# Fitting a nanobody to a RelE/ParE family toxin

A phenylalanine in a surface loop sits at the centre of this site on a type II toxin-antitoxin system RelE/ParE family toxin from Acetobacteraceae. Around it lie the loop's leucines, a helical stretch bearing charged residues, and a largely hydrophobic strand.

The target sequence: MRVEWNRTALDDRTAIIDYLIVRNPYVAEALLLRLIEAADALADFPLLARVGEDGTRELVTVPPYVLVYEVDEASETVRILRVWHAAQDRTGRR

The starting binder, a 122-residue nanobody: EVQVVESGGGLVQPGGSLRLSCAASGFSFGEGIMALGWYRQAPGNQHERVAIIYDSGGIDYPDSVKGRFTISRDNAKNTGYLQMNSLKSEDTAVYYCATLVRGYGRPFSQYWGQGTQVTVSS

This is the structural model for those sequences.
């Protein structure tokens, strides 16, 4: 399968990296590579995360980050929908 | 060094059965494996998903093999299996085992075997 990042997921990823790069650019670069590597693994292992009630899947990558994705069998595409920080999302929507 | 090696391929008549094995070394299924999958490639084609078993217990088959093929794994033997029944000529291909393993310092690493030939012919 091919892996695509939608606009929202790219914005999420950029926001995370922009936050970290000011604080520690080496950590920011390492995290970016790890998020990309985790998403790329879904090309061959698309059902790695279980499907939720809304039809999306949540892959815990390098904790605490989560990739939200969907699998489109008809187009043979894994589509990354969101990236979030698991601990942060529990308390709010910022 | 992490390695996976396929075995059990061969020549079989239509309607026959084969069992493929995927032996892993350099890591333990019980400690590191996230998924084990079987893929196949016929000449001139791209890799096709055949069966995947996930550490979560999920199993995935495409419609072309569903009901005929069964994936399993034995963590104690560090080995995955593909039982192929009711084989058809369209199942002729090189079969590859792939593993997704927790990477130290990386989220995941993929390891692919060299492949084993399966030929279904009269």
């Amino acid at each position: 399968m091919r892996v695509e990042w939608n606009r929202t997921a790219l914005d999420d990823r950029t926001a995370i990296i922009d936050y970290l790069i000011v604080r520690n650019p080496y950590v920011a670069e390492a995290l970016l590579l790890r998020l990309i590597e985790a998403a790329d693994a879904l090309a061959d292992f698309p059902l790695l995360a279980r499907v939720g009630e809304d039809g999306t899947r949540e892959l815990v990558t390098v904790p605490p980050y989560v990739l939200v994705y969907e699998v489109d069998e008809a187009s043979e595409t894994v589509r990354i929908l969101r990236v979030w920080h698991a601990a942060q999302d529990r308390t709010g929507r910022r | 060094e992490v390695q996976v090696v396929e075995s059990g391929g061969g020549l079989v008549q239509p309607g026959g059965s084969l069992r493929l094995s995927c032996a892993a070394s350099g890591f333990s299924f019980g400690e590191g494996i996230m998924a084990l999958g079987w893929y196949r490639q016929a000449p001139g084609n791209q890799h096709e998903r055949v069966a995947i078993i996930y550490d979560s217990g999920g199993i995935d088959y495409p419609d072309s093999v569903k009901g005929r093929f069964t994936i399993s794994r034995d963590n104690a033997k560090n080995t995955g299996y593909l039982q192929m029944n009711s084989l058809k000529s369209e199942d002729t291909a090189v079969y590859y085992c792939a593993t997704l393993v927790r990477g130290y310092g990386r989220p995941f690493s993929q390891y692919w075997g060299q492949g084993t030939q399966v030929t279904v012919s009269s």

Numbering is sequential along each chain and follows no antibody scheme. At the start, binder residues A35, I52, Y54, L100 and Q110 surround the target's F45. All structures and changes in binding described here are computed, not measured. Each variant is made by mutating the running best, the top-ranked binder so far.

## CDR3 beside the helix and strand

What happens when CDR3 takes Y104->F, F108->M, S109->G and Q110->T together?

The variant ranks better and becomes the running best. The flexible M108 keeps the old ring's contact with target A38 but trades L48 and L59 for T61. The shorter T110 still rests against target F45, while binder P107 leaves target A38 and V62. Positions 104 and 109 make no lasting contact before or after. These shifts do not clearly explain the gain, and no single mutation can take the credit.

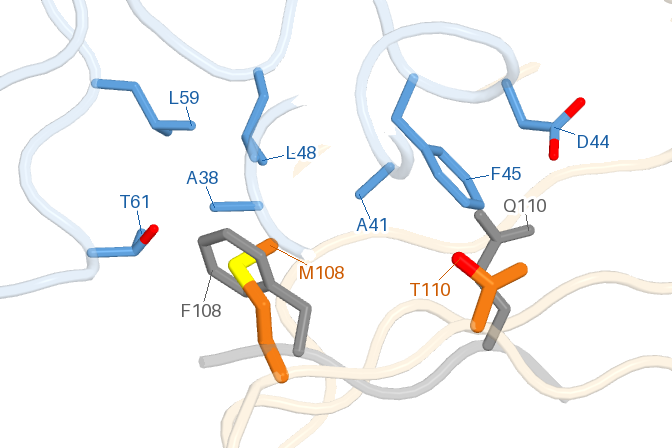
F108->M and Q110->T, with old side chains in gray, new ones in orange, and target residues including A38, F45 and T61 in blue. These views use one predicted model apiece and draw its polar contacts as dashes; the description keeps to bonds found in a majority of the models.

## CDR1 and CDR2 around the target loop

How does I33->L, an exchange of isomers in CDR1, fare?

It ranks far lower and is dropped. I33 has no stable contact with the target, yet the leucine variant cannot be placed with confidence. Contacts do not explain this, though isoleucine's branching near the backbone may help shape CDR1.

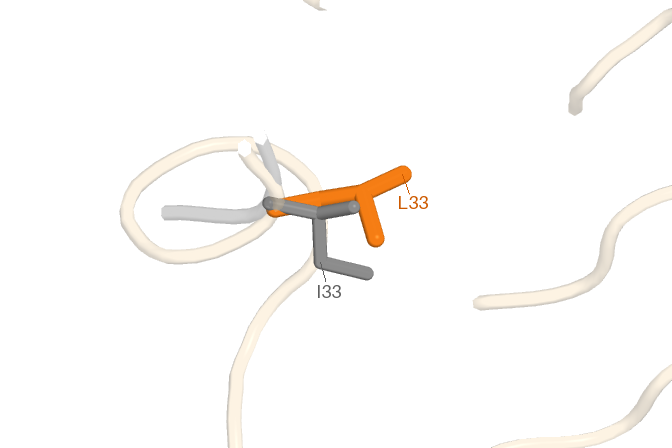
I33->L, with no target residue near enough to be drawn.

What comes of A35->M and G37->Q in CDR1, with I52->Y and D60->M in CDR2?

The calculation strongly disfavors the set, so the running best stands. Beforehand, A35 and I52 lie against target F45, G37 grazes it, and D60 meets target L47. Afterwards, no reliable binding arrangement emerges. Larger side chains plausibly crowd the space that F45 occupies, but their effects cannot be separated.

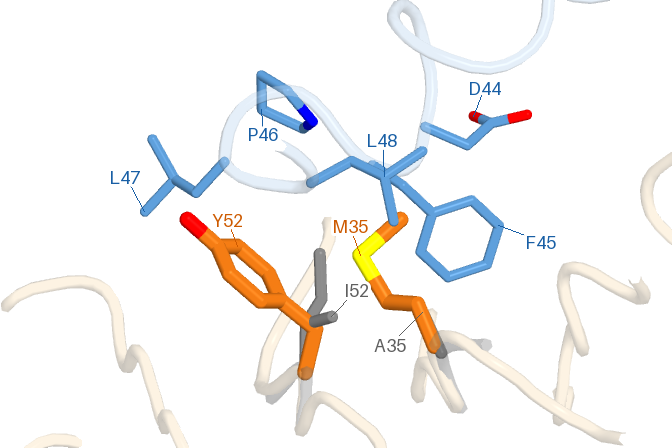
I52->Y and A35->M, laid onto the earlier design's pose beside target D44 through L48.

Where does A35->M lead when combined with Y54->V in CDR2 and A98->M and T110->V in CDR3?

This variant ranks far worse and is discarded, again without a trustworthy model of the complex. In the running best, Y54 covers target F45, L47 and L48 and hydrogen-bonds to the L47 backbone. Valine has neither its reach nor its hydroxyl. Binder A35, A98 and T110 all border F45, so the methionines may add crowding as well.

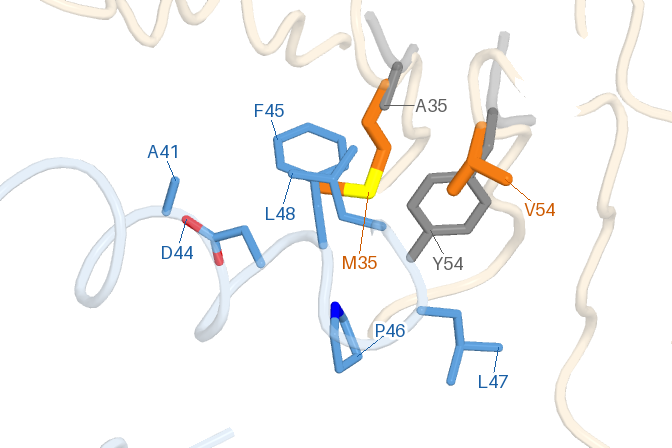
Y54->V and A35->M, laid onto the earlier design's pose near target F45, L47 and L48.

## Along CDR3

How does the calculation treat R106->E and P107->G in CDR3?

Predicted affinity rises, and both mutations are carried forward. R106 only brushes target R34, whereas E106 settles against target V62 and P63. P107 leans on target R34 and E37, which G107 hardly reaches. Removing a positive charge near R34 may relieve repulsion, and glycine may let the loop rearrange, but either mutation could account for the gain.

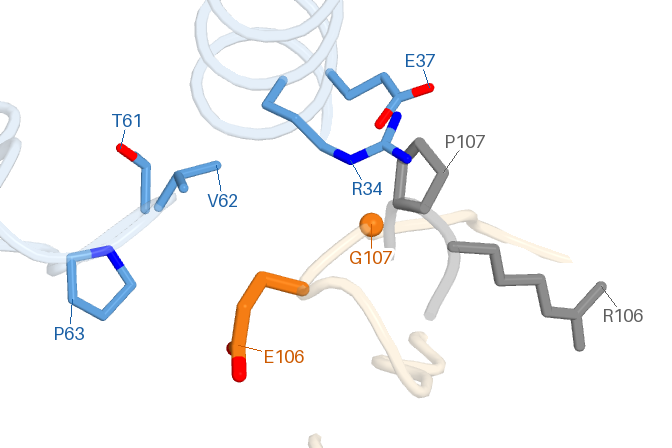
R106->E and P107->G near target R34, E37, V62 and P63, with the old binder laid onto the new pose.

What is the effect of I33->L in CDR1 together with R102->L, M108->I and T110->K in CDR3?

The modelled interaction gets weaker, and none of them is kept. K110 gains a salt bridge to target D44 and closer contact with F45, while I108 keeps target A38 and swaps L59 for T61. However, L102 loses the arginine's hydrogen bonds to the backbone of target V60 and T61. L33, still out of contact, is already disfavored alone. An attractive new salt bridge does not guarantee a net gain.

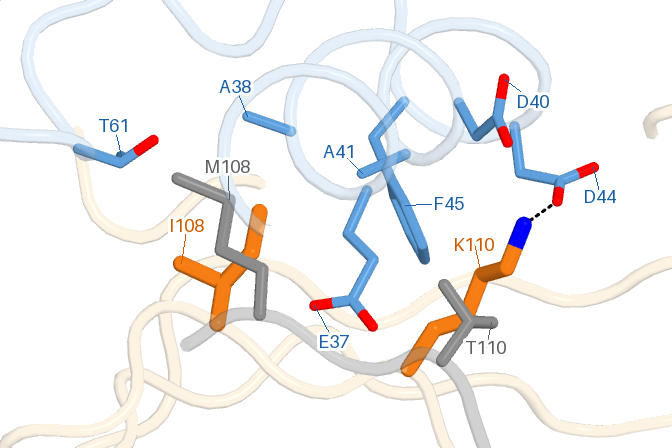
M108->I and T110->K among target residues including A38, D44, F45 and T61.

## The target loop and its rim

What does G58->L do in CDR2?

The variant ranks higher and becomes the running best. Glycine makes no persistent contact here, but leucine reaches target L47, and binder M108 also picks up target L48. This mutation is made alone, so the gain belongs to it. The likely reason is that leucine against leucine buries more nonpolar surface at the rim of the interface.

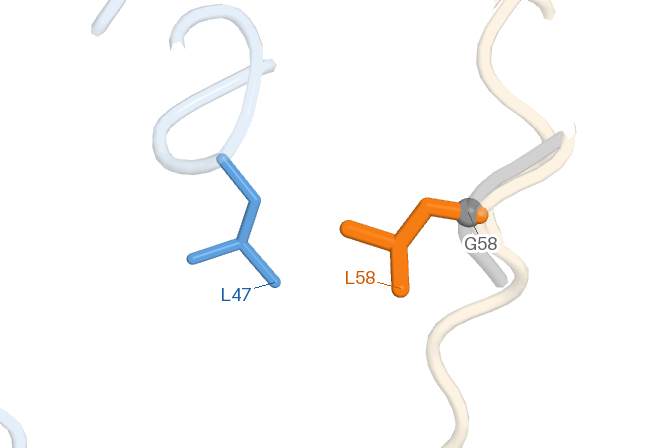
G58->L beside target L47.

How much does one methyl group matter, in the CDR1 mutation A35->G?

Predicted affinity falls sharply, so alanine stays. Its methyl sits against target F45, which glycine only skims. Removing it may leave a gap beside the ring or loosen the local backbone, at least in this sequence context.

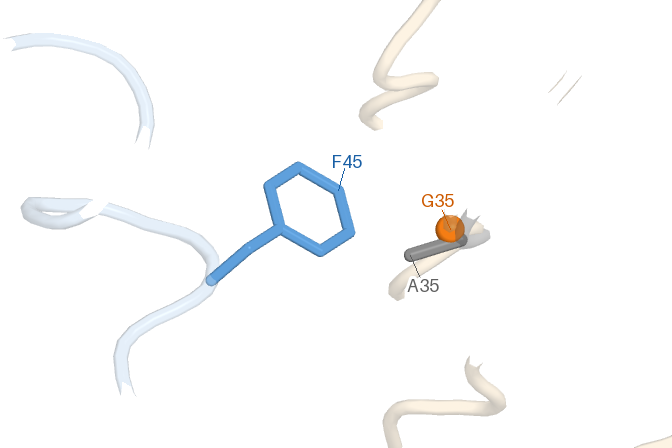
A35->G beside target F45.

What follows from Y54->N, which puts a small polar side chain in CDR2?

The variant is heavily disfavored and is set aside. N54 hydrogen-bonds to the backbone of target L48 instead of L47, and the ring's packing against F45, L47 and L48 disappears. Elsewhere, binder M34 loses target L48, binder Y39 no longer lies against target D44, and binder L58 shifts from target L47 to A49 and R50. The tyrosine appears to seat the whole loop in a way that a hydrogen bond alone cannot.

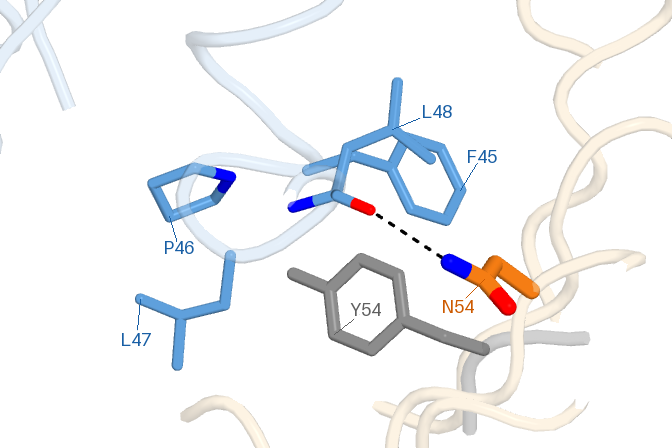
Y54->N with target F45, P46, L47 and L48.

## Across the three CDRs

How do G30->S and G32->N in CDR1 affect the ranking?

It stays about level, and the running best is unchanged. Neither position holds a contact with the target before or after. Binder R102 loses its hydrogen bonds to target V60 and T61, and binder M108 loses target L48, which suggests that these contacts are not indispensable.

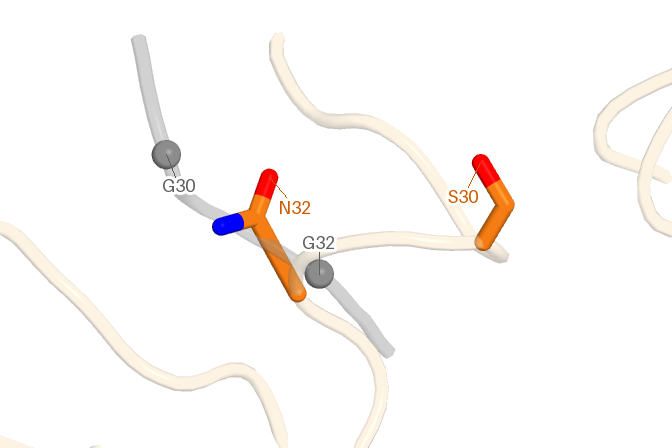
G30->S and G32->N, with the old binder laid onto the new pose and no target residue close enough to draw.

What results from M34->L in CDR1 plus R102->Y, G103->F and M108->P in CDR3?

The combination ranks worse and is not retained. L34 preserves the contact with target L48, and F103, like the glycine, finds no regular partner. Y102 lies against target T61 without the arginine's hydrogen bonds. P108 keeps target A38 but exchanges L48 and L59 for T61. Lost hydrogen bonds or a proline-stiffened loop could contribute, though neither is isolated.

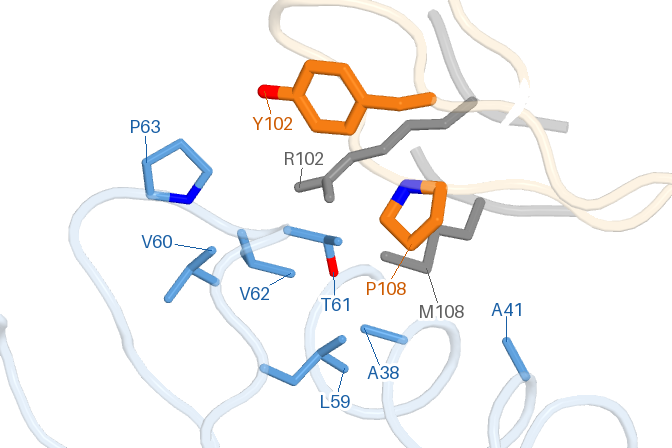
M108->P and R102->Y near target A38 and the stretch from L59 to P63.

How does Y54->L in CDR2 fare when paired with R102->H in CDR3?

The modelled interaction gets much weaker, and the pair is rejected. The variant's position on the target is too uncertain to read new contacts. Leucine is hydrophobic but lacks the flat ring and hydroxyl that tyrosine offers the target loop, and histidine lacks arginine's reach toward the strand. The result fits the other replacements of Y54, although H102 may share the blame.

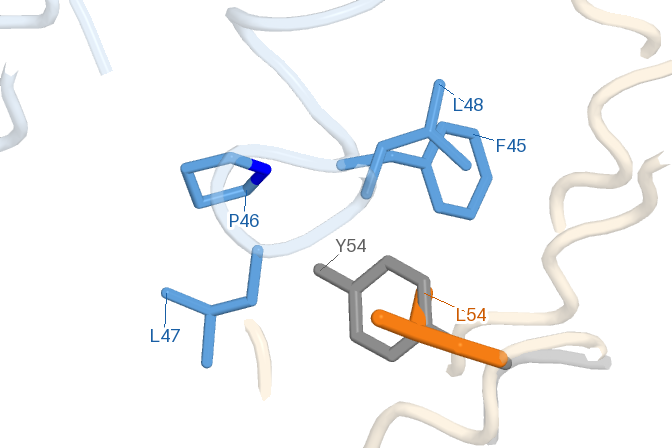
Y54->L, laid onto the earlier design's pose beside target F45 through L48.

What happens when A35->G in CDR1 is accompanied by G103->F in CDR3?

Predicted affinity is essentially unchanged, and the running best stays. G35 again only skims target F45, but binder A98 now presses against that ring. F103 has no lasting target contact, and binder M108 loses target L48. Since A35->G alone is so costly, F103 seems to compensate indirectly, perhaps by helping A98 close in on F45. A mutation's cost can depend on what accompanies it.

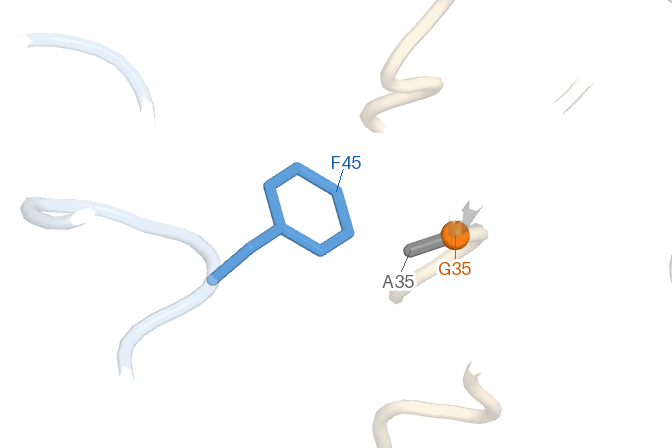
A35->G in this paired variant, beside target F45.

## The charged edge of the site

What do L58->F in CDR2 and G105->L in CDR3 change?

The variant ranks about the same and is not adopted. F58 meets target L47 as leucine does, while binder M108 loses target L48. Position 105 hydrogen-bonds to target R34 through its backbone, so leucine can do this as well as glycine. Each position keeps its role, which probably explains the tie.

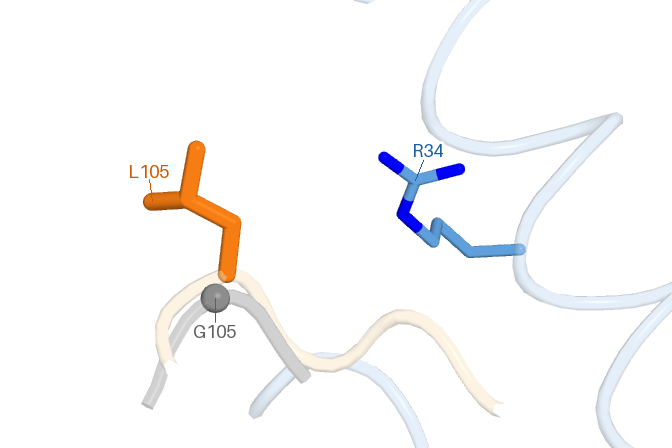
G105->L beside target R34.

What is the effect of removing a CDR3 charge with E106->V?

The calculation shows no clear preference, so E106 remains. In the model of the current running best, E106 forms a salt bridge with target R34, which valine merely grazes. The bridge apparently adds little, as is common for charge pairs exposed to water. Any earlier benefit at this position may come more from losing arginine than from gaining glutamate.

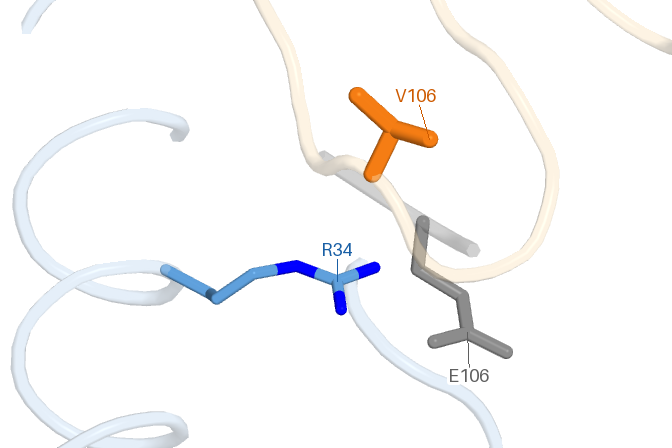
E106->V beside target R34, with the old binder laid onto the new pose.

How does T110->Y, near the end of CDR3, turn out?

Predicted affinity falls steeply, and threonine is kept. T110 makes only glancing contact with target A41, D44 and F45, whereas Y110 presses on D44 and F45 and hydrogen-bonds to D44. Meanwhile, binder R102 loses its hydrogen bonds to the target strand, and binder M108 moves from target L48 to T61. Similar losses are tolerated in another variant, so they cannot fully explain the drop. The bulky ring may force CDR3 into a poorer fit.

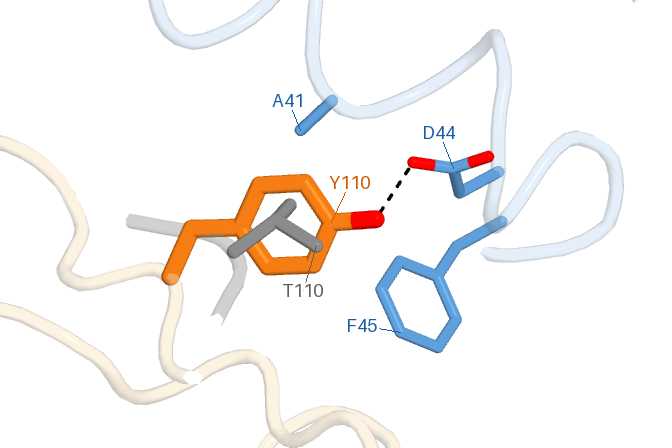
T110->Y with target A41, D44 and F45.

## The whole interface

The overall best design carries G58->L, Y104->F, R106->E, P107->G, F108->M, S109->G and Q110->T. It ranks far better than the start, and its predicted interface is moderately confident.

Its sequence: EVQVVESGGGLVQPGGSLRLSCAASGFSFGEGIMALGWYRQAPGNQHERVAIIYDSGLIDYPDSVKGRFTISRDNAKNTGYLQMNSLKSEDTAVYYCATLVRGFGEGMGTYWGQGTQVTVSS

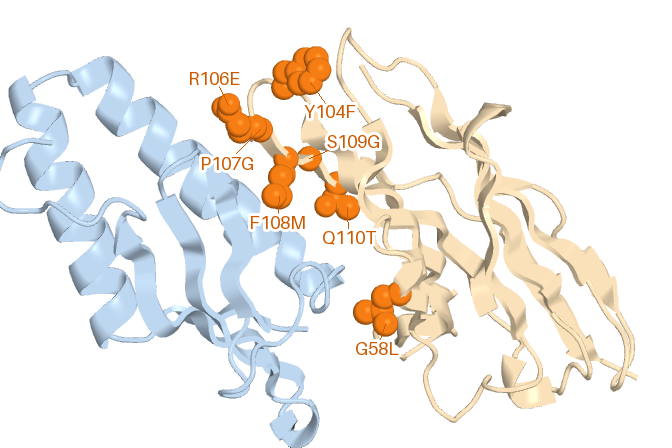
The final complex, with the target in pale blue, the binder in pale orange, and side chains that differ from the start as orange spheres.

The predictions favor a close hydrophobic fit around target F45, L47 and L48, supplied by binder M34, A35, I52, Y54 and L100. Tyrosine is preferred at 54, where it combines broad packing with a hydrogen bond to the target backbone. Alanine suits 35, and a sizeable hydrophobic residue at 58, either leucine or phenylalanine, extends the cover over target L47.

Around this core, framework residues Y39 and W112 meet target D44. The favored CDR3 has R102 reaching the target strand's backbone, glycine at 107, methionine at 108 against target A38, L48 and L59, and a compact threonine at 110, although most of that evidence comes from combined mutations. Binder positions 105 and 106, facing target R34, also accept nonpolar side chains.

The calculation argues against replacing Y54, changing I33 to leucine, trimming A35 to glycine on its own, and adding bulk around target F45, even when the larger side chain brings new contacts.